Mutational analysis of a minibinder against an IS801/IS1294 transposase domain-containing protein

The target was a transposase IS801/IS1294 domain-containing protein from Alphaproteobacteria, possibly a single domain of it. The site comprised an exposed strand edge and the largely hydrophobic helices and loops around it. All structures and binding effects were computed, not measured.

Target sequence: MPGQACRDWLAARQDELLPVAYFHVVFTLPAEIAAIAFQNKAVMYTILFKAAAETLRTIAADPKHLGAQIGLIAVLHSWGQTLTYHPHLHCIVPGGGISPDGTRWISCRPGLFLPVRVLSCLFRCRFLEELRVAHNAGHLGFFGDLAHLDTFL

Starting 87-residue binder: MRETIVAIFFNNRLYIFTADGGISIFKLIKLFLVMLRYQIVAKNGDDDEEAERLEEMIEELKDELGGVDDEALQELLEAFRRRVRRR

A model of the two together, with the target as the first chain:
């Protein structure tokens, strides 16, 4: 388990740091987008971090879900295999956040962070919008096969 | 060679670190969590002993991360200092 050492480290120390549950959230790129990312790494990694953070922030801030301002730490892993490139963004998210007025800690319900399906849907939307903006601004290199990006131009 | 890329999202800002193996991910996690907890404790103002303990931990972490030439880390530490002023 790639993240088990990190989980064990947190479990041993959480009482002295921040005594809450912790959630591990992974965002990945579809193969079609990964091809673009391979040739535009700096731009696409920035978009990946921004889309993931904005997705988590937005859903966590919604009173219907958590109603809090959260923090997170994210680590990007990319596979260096010659035939396969699958960037993964691993987020460590404390199970709660700061109230809107900045005075209280609001904890997640036990065993329930944020709905995975909602996170996945919003992440895709945020990522594709940022990708479109970067493309329109001329920040992406010109590539032949963009058909898999839902780009009925 | 691939570099490890890490980000901290704190107080609605994203800080992206281009680490080349000189920054411990566990020390970054610890720094992030202690800063987050300190922000809560300092605002409540009724537990000065805990606030002082967390400040000591933050200073120790800054010393352990000392010599790290990373612009985003310094921006994060400065932004944190501005938000939680201490005498």
């Amino acid at each position: 388990m790639p993240g088990q050492a990190c989980r064990d480290w947190l479990a041993a120390r959480q009482d002295e740091l921040l005594p809450v549950a912790y959630f591990h959230v992974v965002f990945t790129l579809p193969a079609e987008i990964a091809a673009i990312a391979f040739q535009n790494k700096a731009v696409m990694y920035t978009i990946l971090f921004k889309a993931a953070a904005e997705t988590l922030r937005t859903i966590a801030a919604d009173p219907k879900h958590l109603g809090a301002q959260i923090g997170l730490i994210a680590v990007l892993h990319s596979w260096g295999q010659t035939l396969t490139y699958h960037p993964h963004l691993h987020c460590i998210v404390p199970g709660g956040g700061i109230s809107p007025d900045g005075t209280r800690w609001i904890s997640c319900r036990p065993g329930l962070f944020l709905p995975v399906r909602v996170l996945s849907c919003l992440f895709r939307c945020r990522f594709l919008e940022e990708l479109r903006v970067a493309h329109n601004a001329g920040h992406l290199g010109f590539f032949g096969d963009l058909a898999h990006l839902d780009t009925f131009l | 060679m691939r570099e490890t890329i890490v980000a901290i999202f704190f107080n609605n800002r994203l800080y992206i670190f281009t680490a080349d193996g000189g920054i411990s991910i566990f020390k970054l996690i610890k720094l992030f969590l202690v800063m987050l907890r300190y922000q809560i404790v300092a605002k409540n103002g009724d537990d000065d002993e805990e606030a002082e303990r967390l400040e000591e931990m933050i200073e120790e972490l800054k010393d352990e991360l000392g010599g790290v030439d990373d612009e985003a880390l310094q921006e994060l530490l400065e932004a944190f200092r501005r938000r939680v002023r201490r005498r």

In the starting model, the binder's first strand paired with the target strand through backbone hydrogen bonds to L72, A74 and L76. Both binder strands lay against a target helix bearing F49, while the binder's first helix ran from target C6 and W9 past L17 and L18 to W105. Each variant was made from, and compared with, the best design so far, termed the parent.

(1) I5L/K30Y was predicted to bind far more weakly. In the parent, binder I5 in the first strand packed against target Y45, F49 and L76, and K30 in the first helix lay against target W9 and L17. The variant could not be placed reliably on the target, so its contacts were unknown and neither mutation could be singled out.

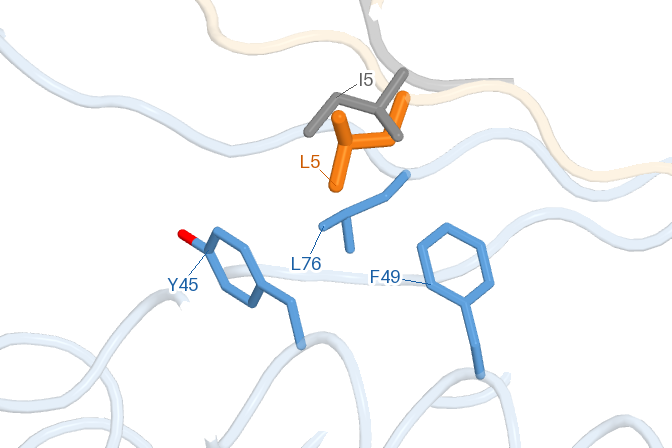
I5L beside target Y45, F49 and L76, with the old side chain in gray, the new one in orange and target residues in blue. Throughout, dashed lines are the polar contacts of just the one model drawn; the text counts only contacts that most of the models share.

(2) L36Q reduced predicted binding. The leucine, in the first helix, had packed against target L18 and W105, whereas glutamine only grazed these residues, G71 and P94. Several contacts earlier in the helix also disappeared. A polar amide probably suited this hydrophobic pocket poorly.

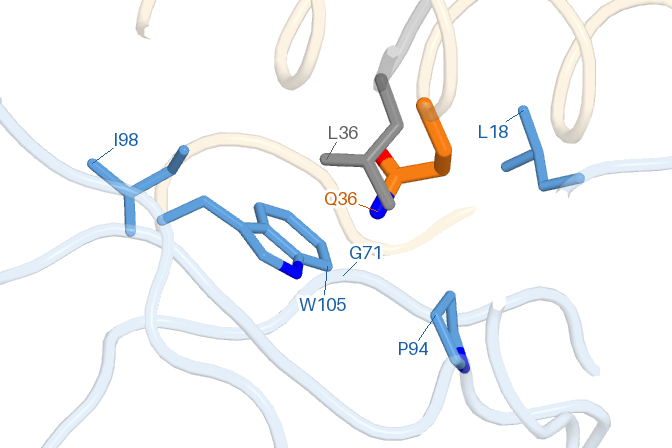
L36Q with target L18, G71, P94, I98 and W105.

(3) I5E/F26K was expected to hurt binding. Glutamate retained the isoleucine's packing and its backbone hydrogen bond to target L76. In the first helix, binder F26 had covered target C6 and W9, but lysine reached only W9. Both mutations put charge against nonpolar surfaces, and either could have been responsible.

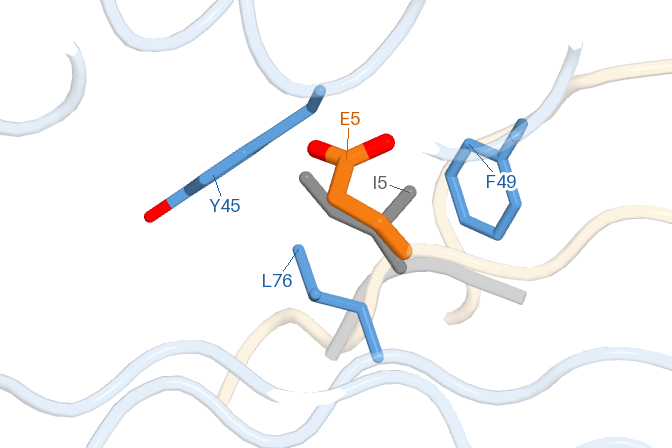
I5E with target Y45, F49 and L76.

(4) With I16T/R37K, predicted binding was weaker. Binder I16, in the second strand, had packed on target F49, while the smaller, more polar threonine made no lasting contact. In the first helix, R37 had touched target L18 and P19, and lysine kept only P19. Reduced packing at both positions may have contributed.

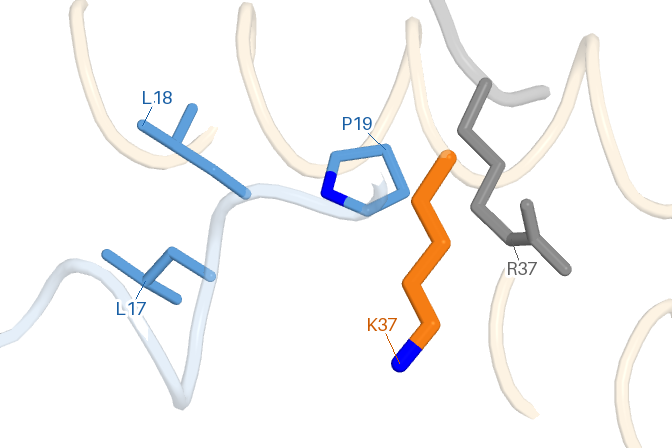
R37K with target L17, L18 and P19.

(5) L36I left predicted binding essentially unchanged, and the parent was kept. Isoleucine preserved the contacts with target L18 and W105 and added P94. Together with the glutamine result, this suggested that hydrophobic character mattered more here than exact branching. A hydrogen bond from binder R53 to the backbone of target E16 was lost without evident cost.

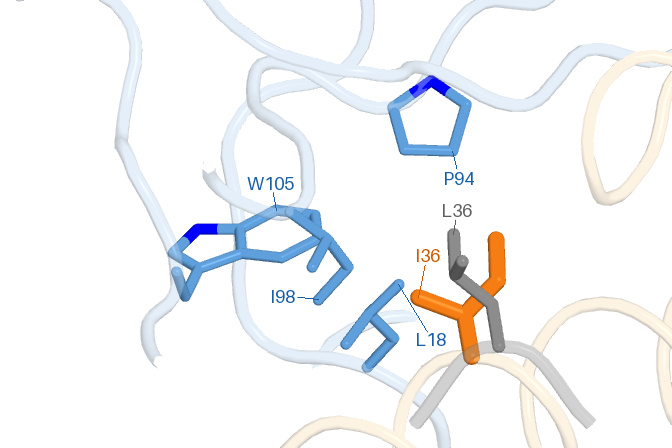
L36I with target L18, P94, I98 and W105.

(6) R53K was predicted to destabilize the complex. Lysine, in the second helix, did not replace the arginine's hydrogen bond to target E16, and binder L33 and L36 both lost contact with target L18. Since L36I had shed the same bond harmlessly, the looser helix packing may have mattered more.

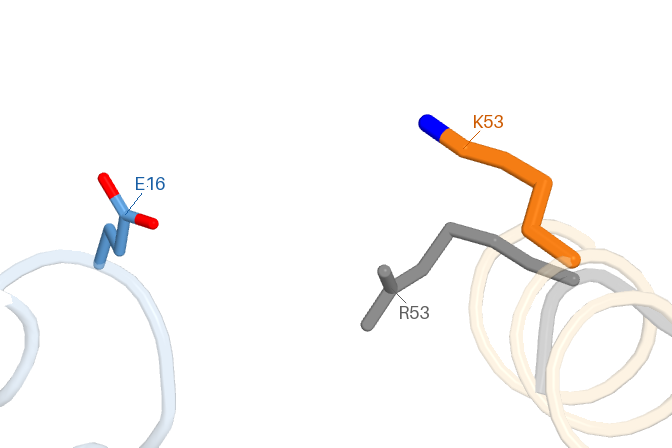
R53K with target E16.

(7) Predicted binding fell with R2N/F26W. Binder R2, in the N-terminal loop, had only brushed target S78 and W79, and asparagine made no consistent contact. Tryptophan left the C6 and W9 patch of the target and lay against E16 and L17 instead. The larger ring may not have fitted the original site, although its effect was not isolated.

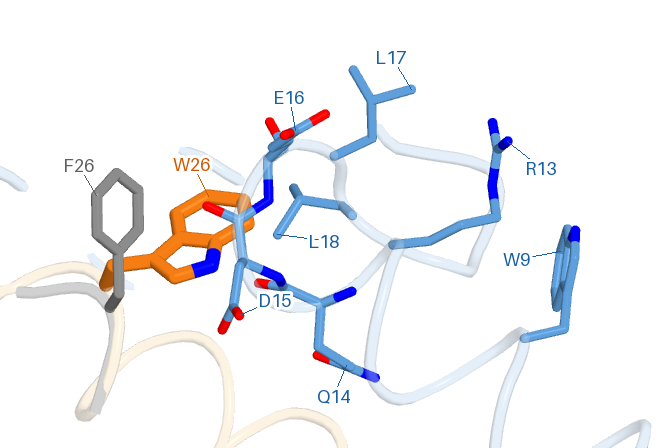
F26W with target W9 and residues R13 to L18.

(8) V6I/F26R was predicted to bind more weakly. In the first strand, position 6 exchanged its contact with target I73 for V75, and binder I25 lost its own contact with V75. Arginine at position 26 abandoned target C6 and W9 and made only marginal contact with R13. Either rearrangement could have contributed.

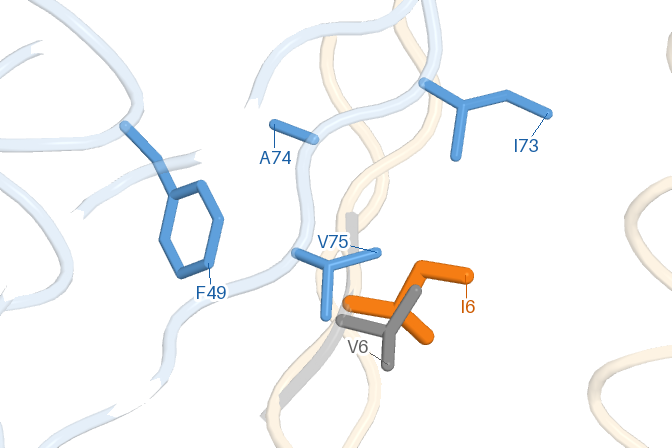
V6I with target F49, I73, A74 and V75.

(9) F26R alone also reduced predicted binding. Arginine stayed against target W9 but lost C6, and binder I25, F32 and L36 lost packing on target V75, P94 and L18, respectively. A charged, flexible side chain apparently seated the helix less well than phenylalanine. This mutation could therefore have accounted for the preceding result without V6I.

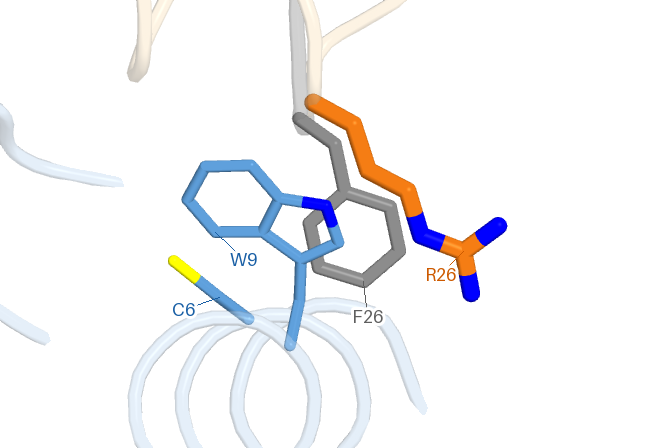
F26R with target C6 and W9.

(10) L14V was expected to hurt binding. Leucine had extended from the second strand to target F49 and K50, whereas valine made no sustained contact, and the rest of the interface was unaltered. Valine is hydrophobic too, but was probably too short to reach the target helix.

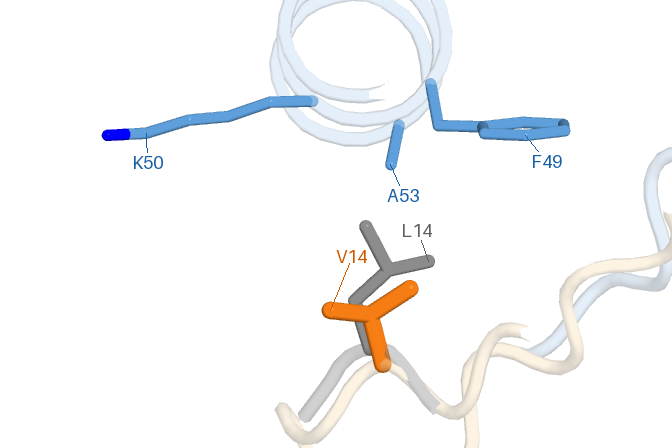
L14V with target F49, K50 and A53.

(11) Q74K improved predicted binding and became the parent. Neither side chain at this position in the third helix made persistent contact with the target. The only new contact was between binder I25 and target C6, elsewhere in the complex. The effect was presumably indirect, and the contacts did not establish its cause.

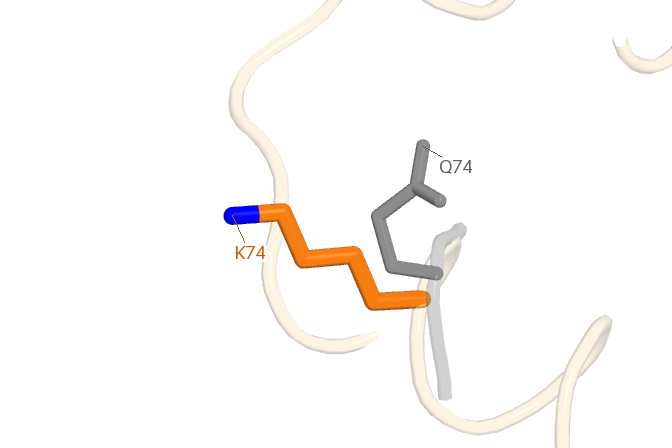
Q74K, with no target residue near enough to be drawn.

(12) F10L/I29L was predicted to bind more tightly and became the parent, retaining Q74K. Position 10, in the first strand, had no regular target contact before or after. In the first helix, leucine at position 29 kept the packing on target W9 and I73 but lost C6, as did binder I25. The contacts did not explain the gain, which could not be assigned to either mutation.

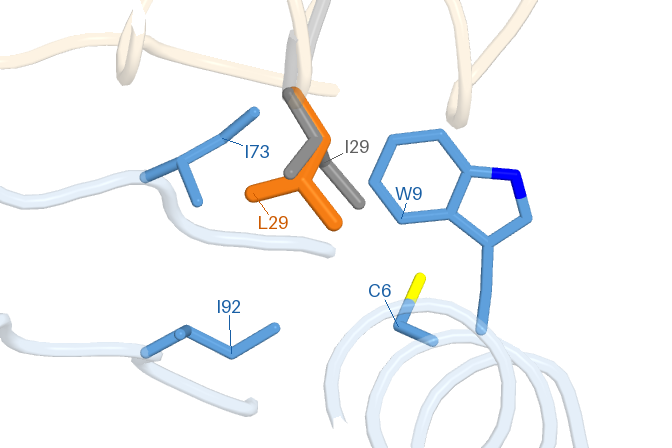
I29L with target C6, W9, I73 and I92.

(13) N11P/F26S greatly reduced predicted binding. Binder N11, at the end of the first strand, had only skimmed target Q69; proline packed on it and formed a backbone hydrogen bond to target R57. Serine lost all of the phenylalanine's packing on target A5, C6 and W9, and binder V6 and I8 lost target I73. The uncovered hydrophobic patch was a plausible cause, but proline may also have distorted the strand.

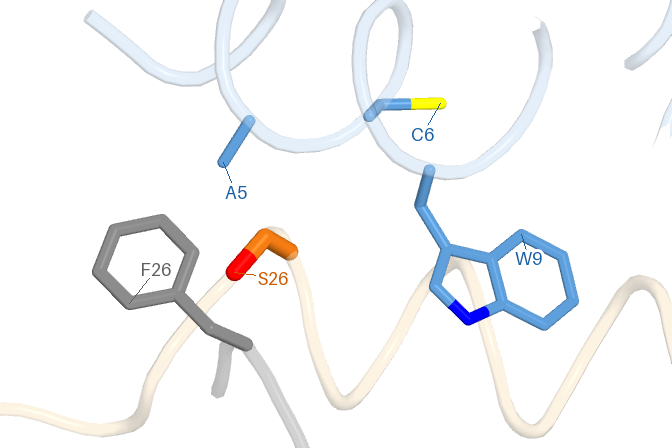
F26S with target A5, C6 and W9.

(14) R2S/F9A made little difference to predicted binding and was not carried forward. Serine, like arginine, touched the target only lightly, near W79. In the first strand, alanine gave up the phenylalanine's packing on target A53 and R57 but kept both packing and backbone hydrogen bonding with L72. The backbone at position 9 thus seemed more important than the ring, unless R2S masked a loss.

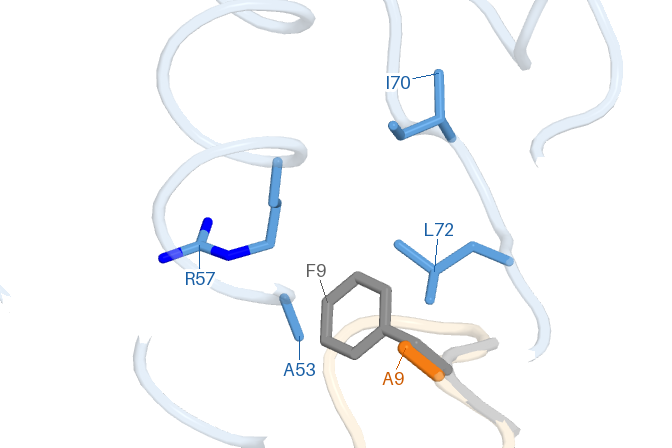
F9A with target A53, R57, I70 and L72.

(15) K30I was predicted to destabilize the complex strongly. Lysine had lain across target W9 and L17, whereas isoleucine contacted W9 and L10. Binder F26 lost target A5 and C6, and binder E3 lost a backbone hydrogen bond to target S78. The long, unbranched lysine probably fitted this surface in a way that the more hydrophobic, branched residue could not.

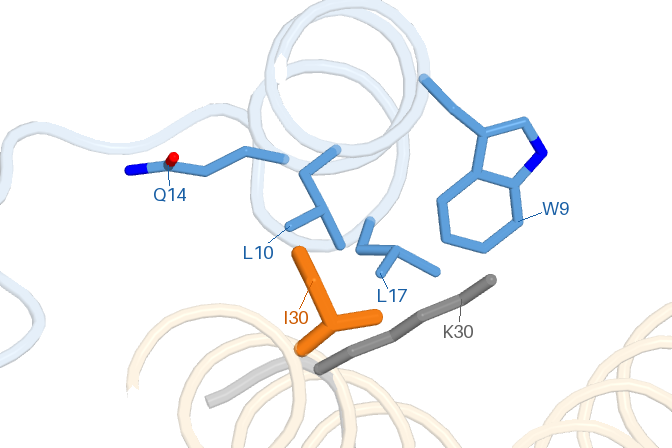
K30I with target W9, L10, Q14 and L17.

(16) Predicted binding was weaker with V6F. Like isoleucine earlier, phenylalanine packed on target V75 instead of I73. Backbone-directed hydrogen bonds from binder E3 to target S78 and from binder R37 to target E16 were lost. The extra bulk may have crowded the paired strands.

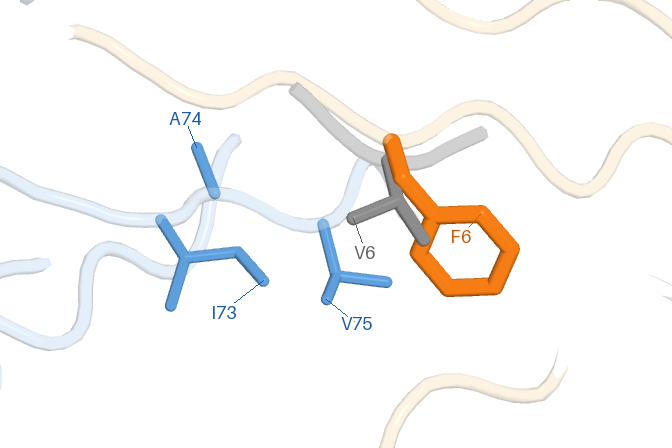
V6F with target I73, A74 and V75.

(17) L29Q was predicted to bind much more weakly. Glutamine retained target I73 but lost W9, while binder K30 also lost W9 and binder F26 lost target A5 and C6. A polar group within this hydrophobic cluster apparently loosened the neighboring helix contacts as well as its own.

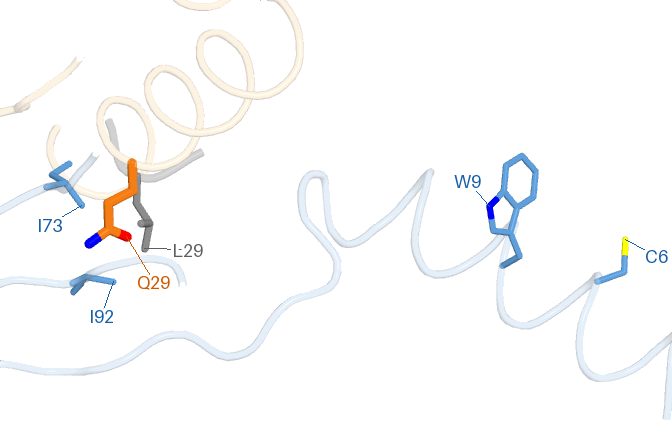
L29Q with target C6, W9, I73 and I92.

(18) With F26L, predicted binding was about the same, and the parent was retained. Leucine gave up target A5 but still covered C6 and W9, the only replacement at this position to keep both. This suggested that the patch needed a hydrophobic side chain of suitable size, though not necessarily an aromatic one.

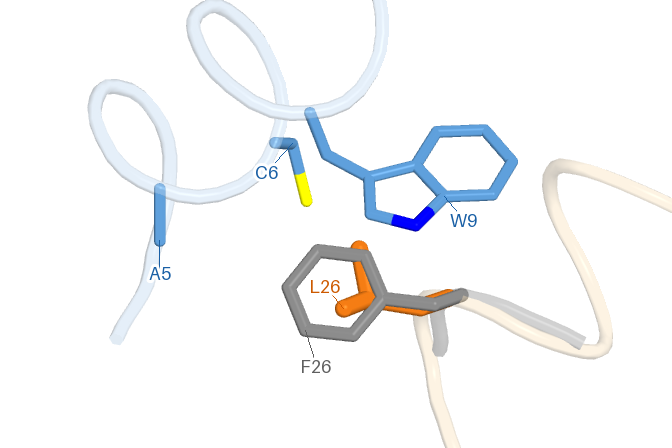
F26L with target A5, C6 and W9.

The best design overall was variant 12, carrying F10L/I29L/Q74K. Its predicted binding was far stronger than that of the starting design, and its interface was modelled with confidence.

Final binder: MRETIVAIFLNNRLYIFTADGGISIFKLLKLFLVMLRYQIVAKNGDDDEEAERLEEMIEELKDELGGVDDEALKELLEAFRRRVRRR

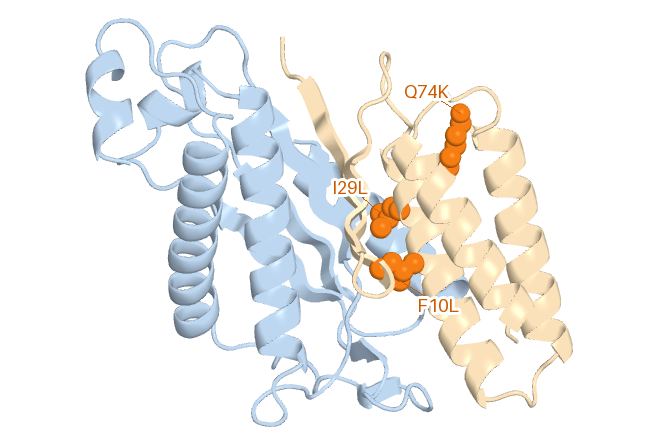
The final complex, with the target in pale blue, the binder in pale orange and side chains differing from the start as orange spheres.

The predictions favored a binder that extends the target's sheet, with backbone hydrogen bonds from binder positions 3, 5, 7 and 9 to target S78, L76, A74 and L72. Along this strand, they favored a small hydrophobic residue such as valine at position 6, while position 9 appeared to tolerate alanine. Target F49 was best covered by hydrophobic side chains with enough reach, notably leucine at binder position 14, with isoleucines at 5 and 16 supported less directly.

On the binder's first helix, the predictions favored phenylalanine or leucine at 26 against target C6 and W9, leucine or isoleucine at 29 against W9 and I73, lysine at 30 across W9 and L17, and leucine or isoleucine at 36 against L18 and W105. Arginine was preferred to lysine at binder position 53, and lysine to glutamine at 74, although neither position contacted the target steadily in the final model. The predictions argued against polar or charged residues at 26, 29 and 36, extra bulk at 6, a shorter side chain at 14, and a branched hydrophobic replacement for the lysine at 30.